The target was a DUF2147 domain-containing protein from Azospirillum: MTASPASAAPQDAFGVWLTANREAAIEVQPCGAKACGRLVWYLEKRSGPDAGLDSKNPSPEQRSRRLCGITMLGGFAPTATGWESGWVYDPESGNTYSGTMEPDGPDRLRLRGYVGIPLLGRTEVWTRASADQQRCK

The starting design was a 77-residue minibinder: QTLKDYFSPEAAKAPPFGSSEPGKLYSLFLFLAAAKMKKSPTLTKKVFDLAAKNGVKSVEDLDADGREELYELVESA

A model of the two together, with the target as the first chain:
């Protein structure tokens, strides 16, 4: 008897995930009945006064906040296999997308961002971070 | 850098995080397309018809010919 390969559960999205280019780590966890995600590590490439800051944020009041620890995934409502109707904030561009998260086995997470309607989107696959993943202070 | 550069397979799959040039161009295209489609029911129908013709539920899954057609639809609108 072969196991069904298709079953994922929403709680399988919890944990620390590396983005596809491995330049950031996001911790996904329950936020009440929803799910949210915090930026817990990233590869800082800047050295000027903007280093460490959310300087591309469209709200001027938010531009001096530190990137470490920001909530960048939020509002995700559970489905049978994952999470839907969330938002995804990308601090490198300052853009916010609508999003879904679908676990894809124990060590992969399909994160999809889209603009307006799901037809206009992109998917990236995050990989589960190792137990010794560095974290922001 | 031309708008056609963001239709490469690498651009369509580039993560929004990590600032790759093809990924930034694809995201810009998505915002442009969304804005034009919001103002044009005709364009919206053409884009959905293109997706249906190609058997895809997201424009990210279009092949090279489909992506070129999408570019032309959005540009000319």
């Amino acid at each position: 008897m072969t196991a069904s390969p298709a079953s994922a559960a929403p709680q399988d999205a919890f944990g620390v995930w590396l983005t596809a280019n491995r330049e950031a780590a996001i911790e996904v966890q329950p936020c009440g009945a929803k799910a949210c995600g915090r930026l817990v590590w990233y590869l800082e490439k800047r050295s000027g006064p903007d280093a460490g800051l959310d300087s591309k944020n469209p709200s001027p009041e938010q531009r001096s906040r530190r990137l470490c620890g920001i909530t960048m995934l939020g509002g995700f409502a559970p489905t049978a296999t994952g999470w839907e109707s969330g938002w995804v904030y990308d601090p490198e561009s300052g853009n916010t997308y609508s999003g879904t998260m679908e676990p894809d086995g124990p060590d992969r997470l399909r994160l999809r961002g889209y603009v307006g309607i799901p037809l206009l989107g992109r998917t990236e696959v995050w990989t589960r971070a190792s137990a010794d993943q560095q974290r922001c202070k | 850098q031309t708008l056609k550069d963001y239709f490469s397979p690498e651009a369509a799959k580039a993560p929004p995080f990590g600032s790759s040039e093809p990924g930034k161009l694809y995201s810009l295209f998505l915002f442009l397309a969304a804005a034009k489609m919001k103002k044009s029911p005709t364009l919206t129908k053409k884009v959905f018809d293109l997706a249906a013709k190609n058997g895809v539920k997201s424009v990210e899954d279009l092949d090279a010919d489909g992506r070129e057609e999408l570019y032309e639809l959005v540009e000319s609108a």

All structures and binding outcomes here were computed rather than measured.

Against the target, the A12->S variant was predicted to perform on par with the starting sequence, which remained the working design. In the binder's first helix, alanine and serine alike only grazed target R122, so the added hydroxyl apparently had little to do.

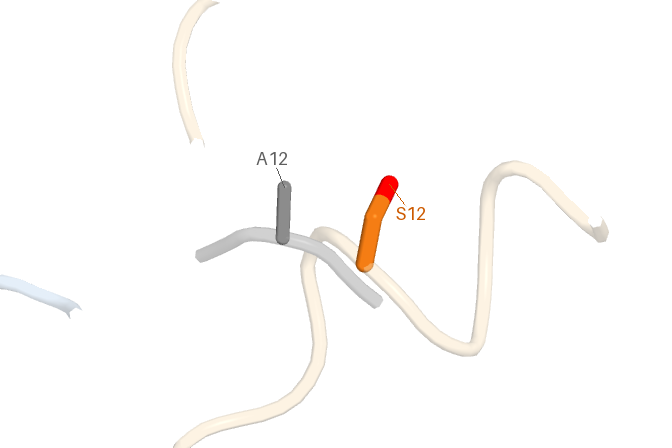
Close-up of A12->S, with the old side chain gray and the new one orange; target residues, blue in close-ups, are too distant to be drawn here. In every panel, a dashed line is a polar contact in that particular model; the text counts only contacts that most of the models share.

With F48->S introduced, the binder's predicted affinity held steady. In the third helix, phenylalanine had rested against target I117 and L119, whereas serine only brushed L119. Binder S58 gained a hydrogen bond to the backbone of target G121, so either that compensated or the ring had contributed little.

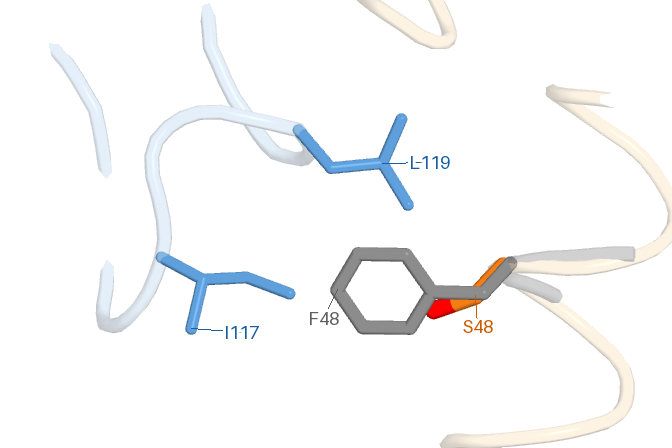
F48->S, shown with target I117 and L119.

When G18->N was introduced into the working design, modelled binding stayed about the same. In the loop after the binder's first helix, glycine had skimmed target N21, E23 and E92. Asparagine skimmed only N21, and its amide found no hydrogen-bonding partner on the target.

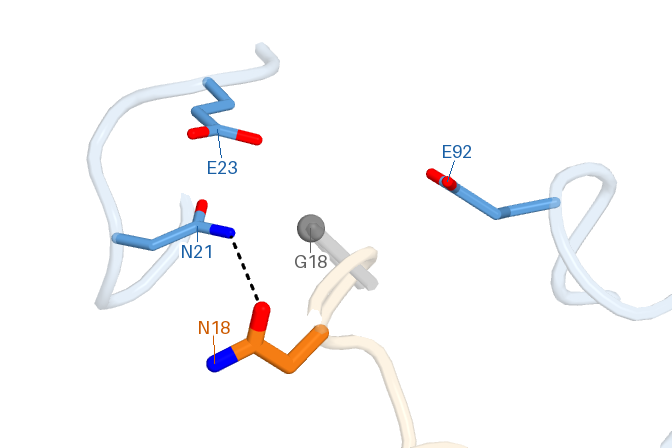
G18->N, shown with target N21, E23 and E92.

Against the target, the G18->R variant was predicted to match the working design. Arginine's backbone hydrogen-bonded to target N21 and E92, while its side chain lay against E23 and bonded to the backbone of L43. Binder P16, however, lost contact with target R122. A richer set of polar contacts brought no net benefit, perhaps because such groups must give up water to pair.

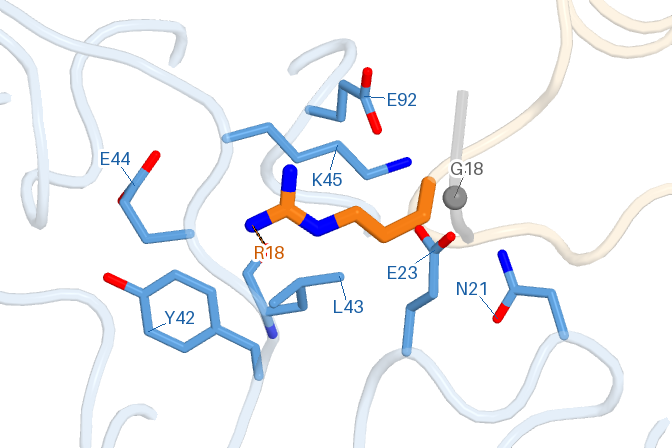
G18->R, with target residues including N21, E23, L43 and E92.

The L30->M variant performed worse than the working design in the predictions. From the binder's second helix, leucine had nestled against target L120 and G121. Methionine kept those contacts and reached Y97 and V115 too, although binder E60 lost a hydrogen bond to target T123. The more flexible side chain may have cost more to hold in place than its reach repaid.

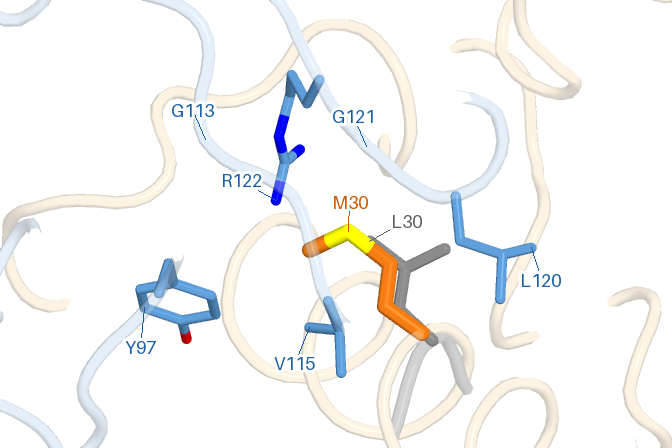
L30->M, with target residues including Y97, V115, L120 and G121.

With Y26->R introduced, predicted affinity fell sharply. This second-helix tyrosine had hydrogen-bonded to the backbone of target G121 and leaned against R122. Arginine lost the bond and set a positive charge beside that of R122, making repulsion a likely cause. Binder L30 and A33 also lost their respective contacts with target G121 and L120.

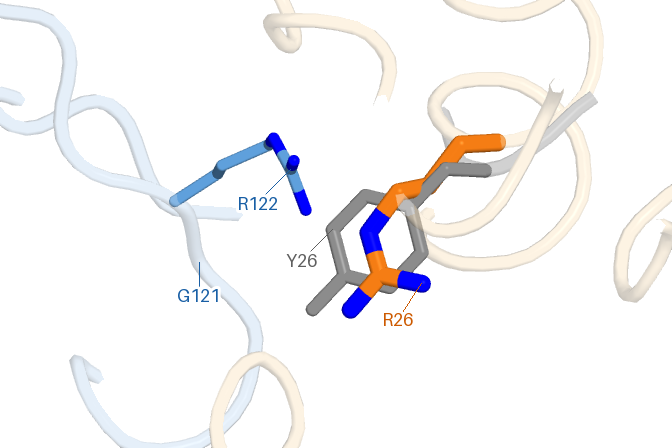
Y26->R, shown with target G121 and R122.

When L30->E was introduced, computed binding declined steeply. The variant could not be placed reliably on the target, so its contacts were unknown. A plausible explanation was the cost of burying a carboxylate where leucine had met the hydrophobic side chain of target L120.

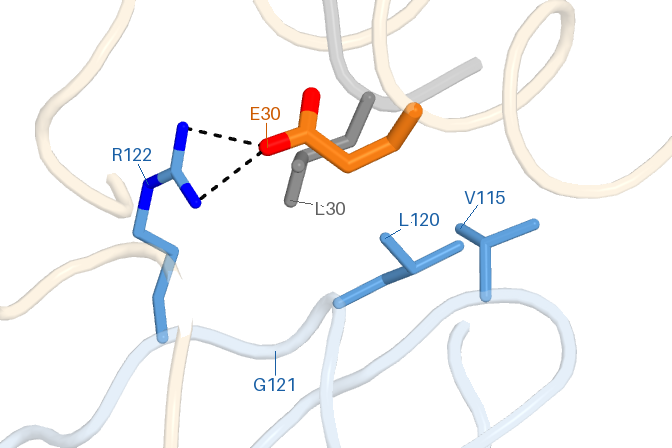
L30->E, shown with target V115, L120, G121 and R122.

Against the target, the L30->Y variant was predicted to perform worse than the working design. Tyrosine touched target V115, L120 and G121 and hydrogen-bonded to the G121 backbone. But binder Y26 lost its own bond to that backbone, and binder A33 lost touch with target L120. The larger ring seemed to gain contacts at its neighbours' expense.

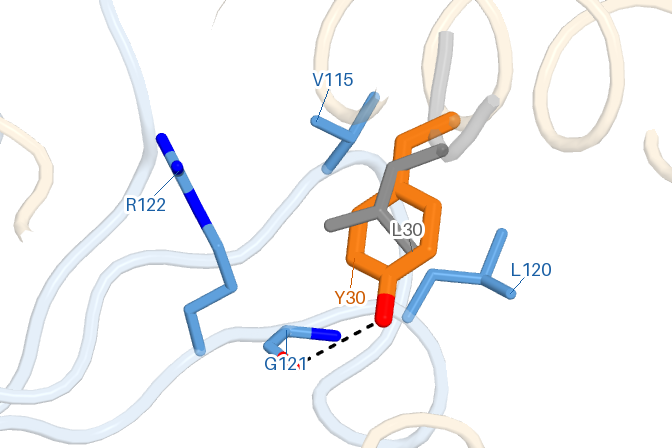
L30->Y, shown with target V115, L120, G121 and R122.

The P16->L variant performed better than the working design in the predictions and took its place. In the binder's first loop, proline had sat against target R122 and E124. Leucine kept the R122 contact, reached Y97 and G113, and made a backbone hydrogen bond to E124. Both its hydrophobic reach and its backbone NH, which proline lacks, may have helped. Binder F17 also gained contact with target W126, and binder S27 a hydrogen bond to target N95.

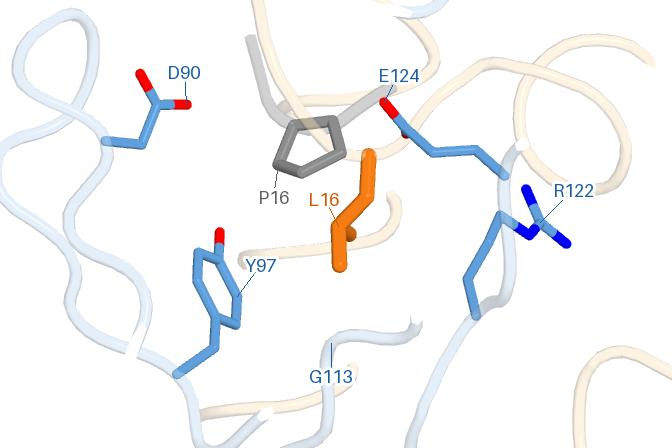
P16->L, with target residues including Y97, G113, R122 and E124.

With F17->I introduced next door, predicted affinity rose, and the mutation was carried forward. Isoleucine retained contact with target V88, Y97, E124 and W126, but gave up D90, L111 and a backbone hydrogen bond to E124. The compact, branched side chain may have let the loop settle better, since binder P15 now met target E124 and the backbone of binder G18 bonded to target N21.

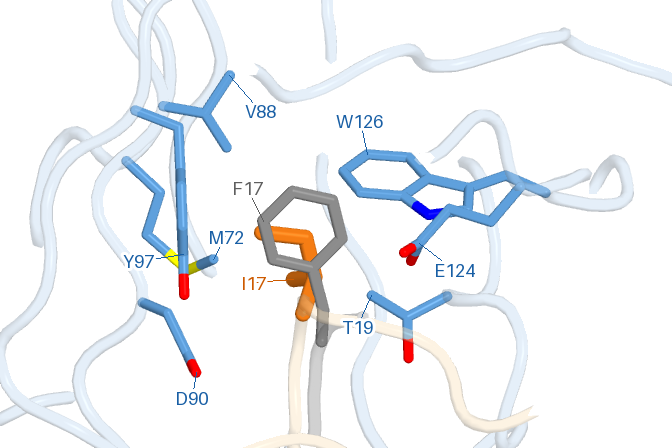
F17->I, with target residues including V88, Y97, E124 and W126.

When A11->Y was introduced into the working design, modelled binding held steady. This first-helix position went from grazing target R122 to hydrogen-bonding with it through the binder's backbone. The ring itself found no lasting partner.

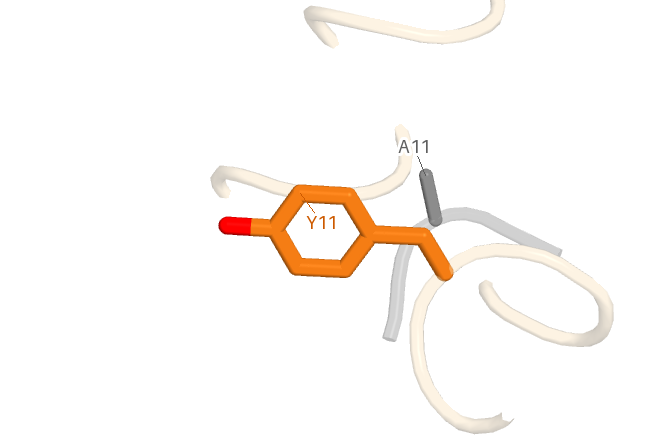
A11->Y, with no target residue near enough to be drawn.

Against the target, the E72->D variant was predicted to perform on par with the working design. In the binder's fourth helix, neither acid made persistent contact with the target, which probably explained the indifference.

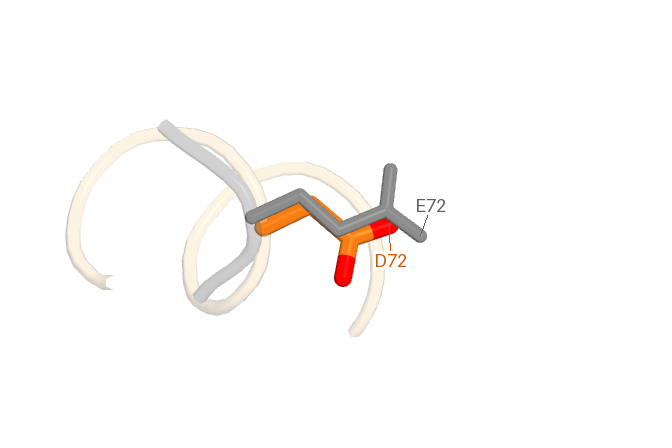
E72->D, with no target residue near enough to be drawn.

The S27->N variant performed far worse than the working design in the predictions. In the second helix, serine had hydrogen-bonded to target N95 and Y97. Asparagine kept Y97 but exchanged N95 for R122, and that target arginine lost its contacts with binder A12 and L16. The site appeared to suit a small hydroxyl, with the longer amide disturbing the arrangement around it.

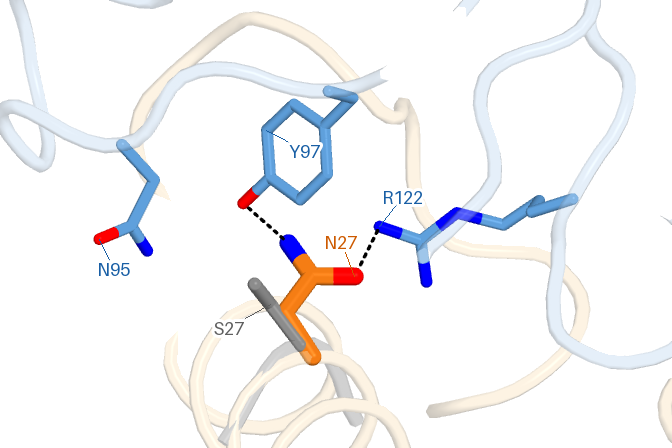
S27->N, shown with target N95, Y97 and R122.

With E60->T introduced, predicted affinity was about the same. From the loop after the binder's third helix, glutamate had formed salt bridges with target R112 and R122 and a hydrogen bond to the T123 backbone. Threonine merely rested against R122. Either those interactions were worth little, or gains elsewhere offset them, such as a hydrogen bond from binder S19 to target D90.

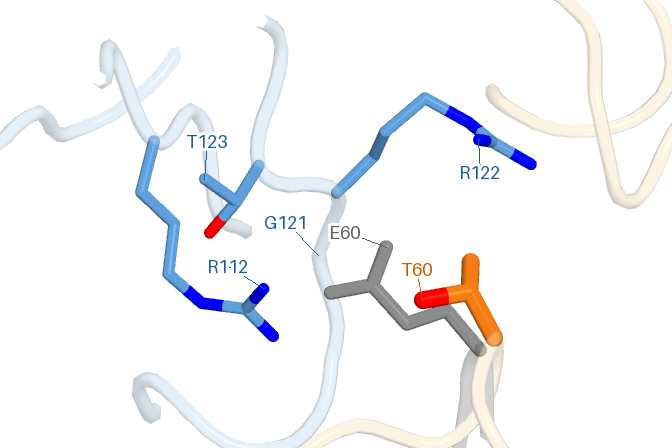
E60->T, shown with target R112, G121, R122 and T123.

When L16->Q was introduced, computed binding dropped sharply. Glutamine kept the backbone bond to target E124 and added a bond to the G113 backbone, yet both it and binder I17 lost contact with target Y97. This suggested that the loop needed hydrophobic contact with that ring, and that simply replacing the original proline was not enough.

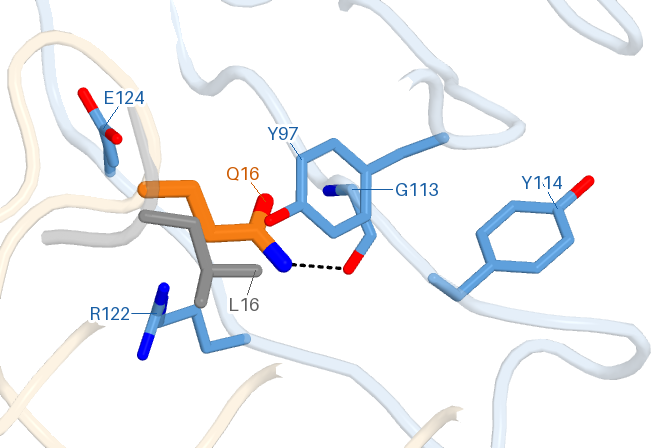
L16->Q, with target residues including Y97, G113, R122 and E124.

Against the target, the K13->G variant was predicted to match the working design. Lysine and glycine both only brushed target R122 from the first helix, so the side chain seemed dispensable.

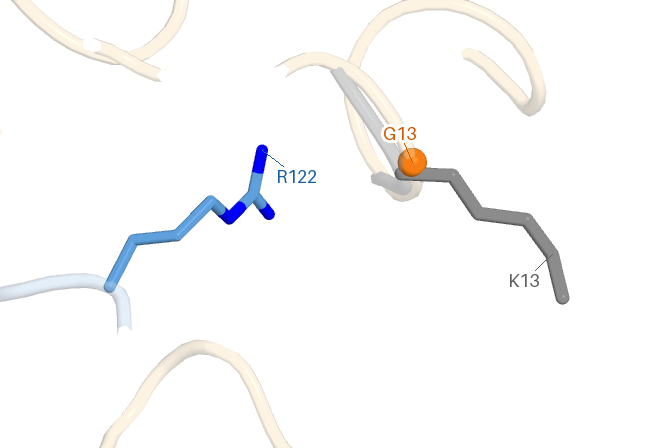
K13->G, shown with target R122.

The F31->L variant performed worse than the working design in the predictions. This second-helix phenylalanine had spanned target N95, Y97 and V115, while leucine reached only V115. Hydrophobic character alone apparently could not replace the broad aromatic face.

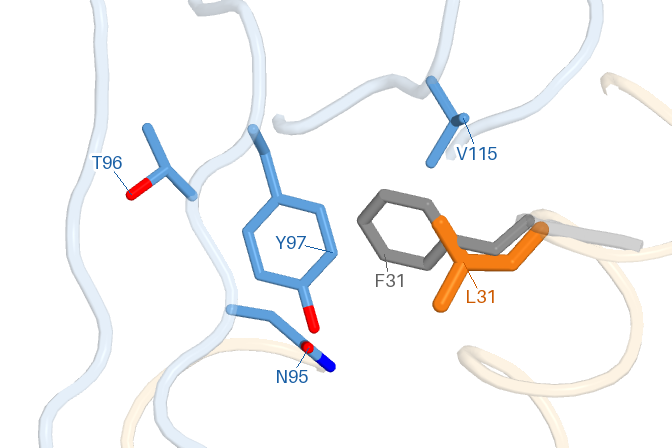
F31->L, shown with target N95, T96, Y97 and V115.

With V59->I introduced, predicted affinity rose, and the mutation joined the working design. In the loop after the third helix, both residues made a backbone-to-backbone hydrogen bond with target L119 and lay against L119 and L120, so the local contacts did not explain the gain. The extra carbon may have tightened the fit. Farther away, binder S19 gained a hydrogen bond to target D90, and binder K24 engaged target S93 and the E92 backbone.

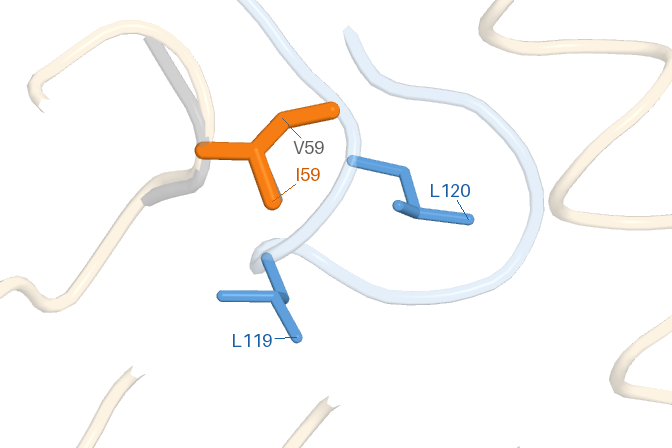
V59->I, shown with target L119 and L120.

When I17->F was introduced, restoring the original loop residue, modelled binding declined. Phenylalanine regained target D90, L111 and the backbone bond to E124, but binder S19 and K24 lost their respective hydrogen bonds to target D90 and E92. Isoleucine had now been favored in both backgrounds, probably because it better accommodated the surrounding loop.

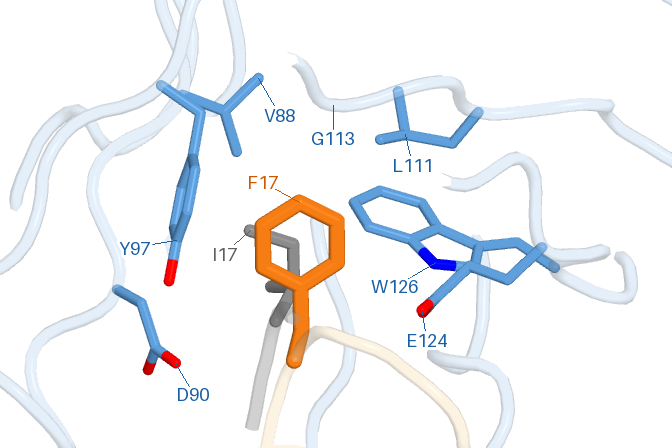
I17->F, with target residues including V88, D90, Y97, L111 and W126.

The best design carried P16->L, F17->I and V59->I. It was predicted to bind far better than the start, with a confidently modelled interface.

Its sequence was: QTLKDYFSPEAAKAPLIGSSEPGKLYSLFLFLAAAKMKKSPTLTKKVFDLAAKNGVKSIEDLDADGREELYELVESA

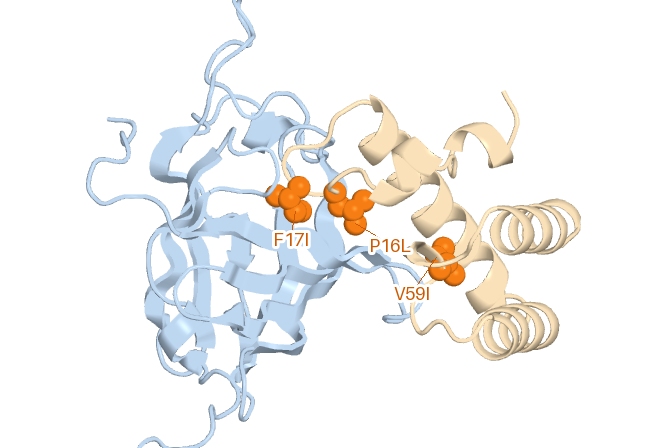
The whole final complex, with the target pale blue, the binder pale orange and the side chains changed by P16->L, F17->I and V59->I as orange spheres.

So what did this target want from a binder? In the loops, the predictions favored branched hydrophobic side chains: leucine at binder position 16 against target Y97, isoleucine at 17 against V88, Y97 and W126, and isoleucine at 59 against L119 and L120. Along the binder's second helix, they favored tyrosine at 26 for the target's G121 backbone, a small serine at 27 for N95 and Y97, leucine at 30 beside L120, and an aromatic ring at 31 across Y97 and V115. Binder positions 11, 12, 13, 18, 48, 60 and 72 tolerated the mutations tried without benefiting from them.

The predictions argued most strongly against a positive charge at binder position 26, a negative charge at 30, and an amide side chain at 16 or 27. They also disfavored methionine or tyrosine at 30, leucine at 31 and phenylalanine at 17. Extra contacts alone were a poor guide, especially when a side chain made them at its neighbours' expense.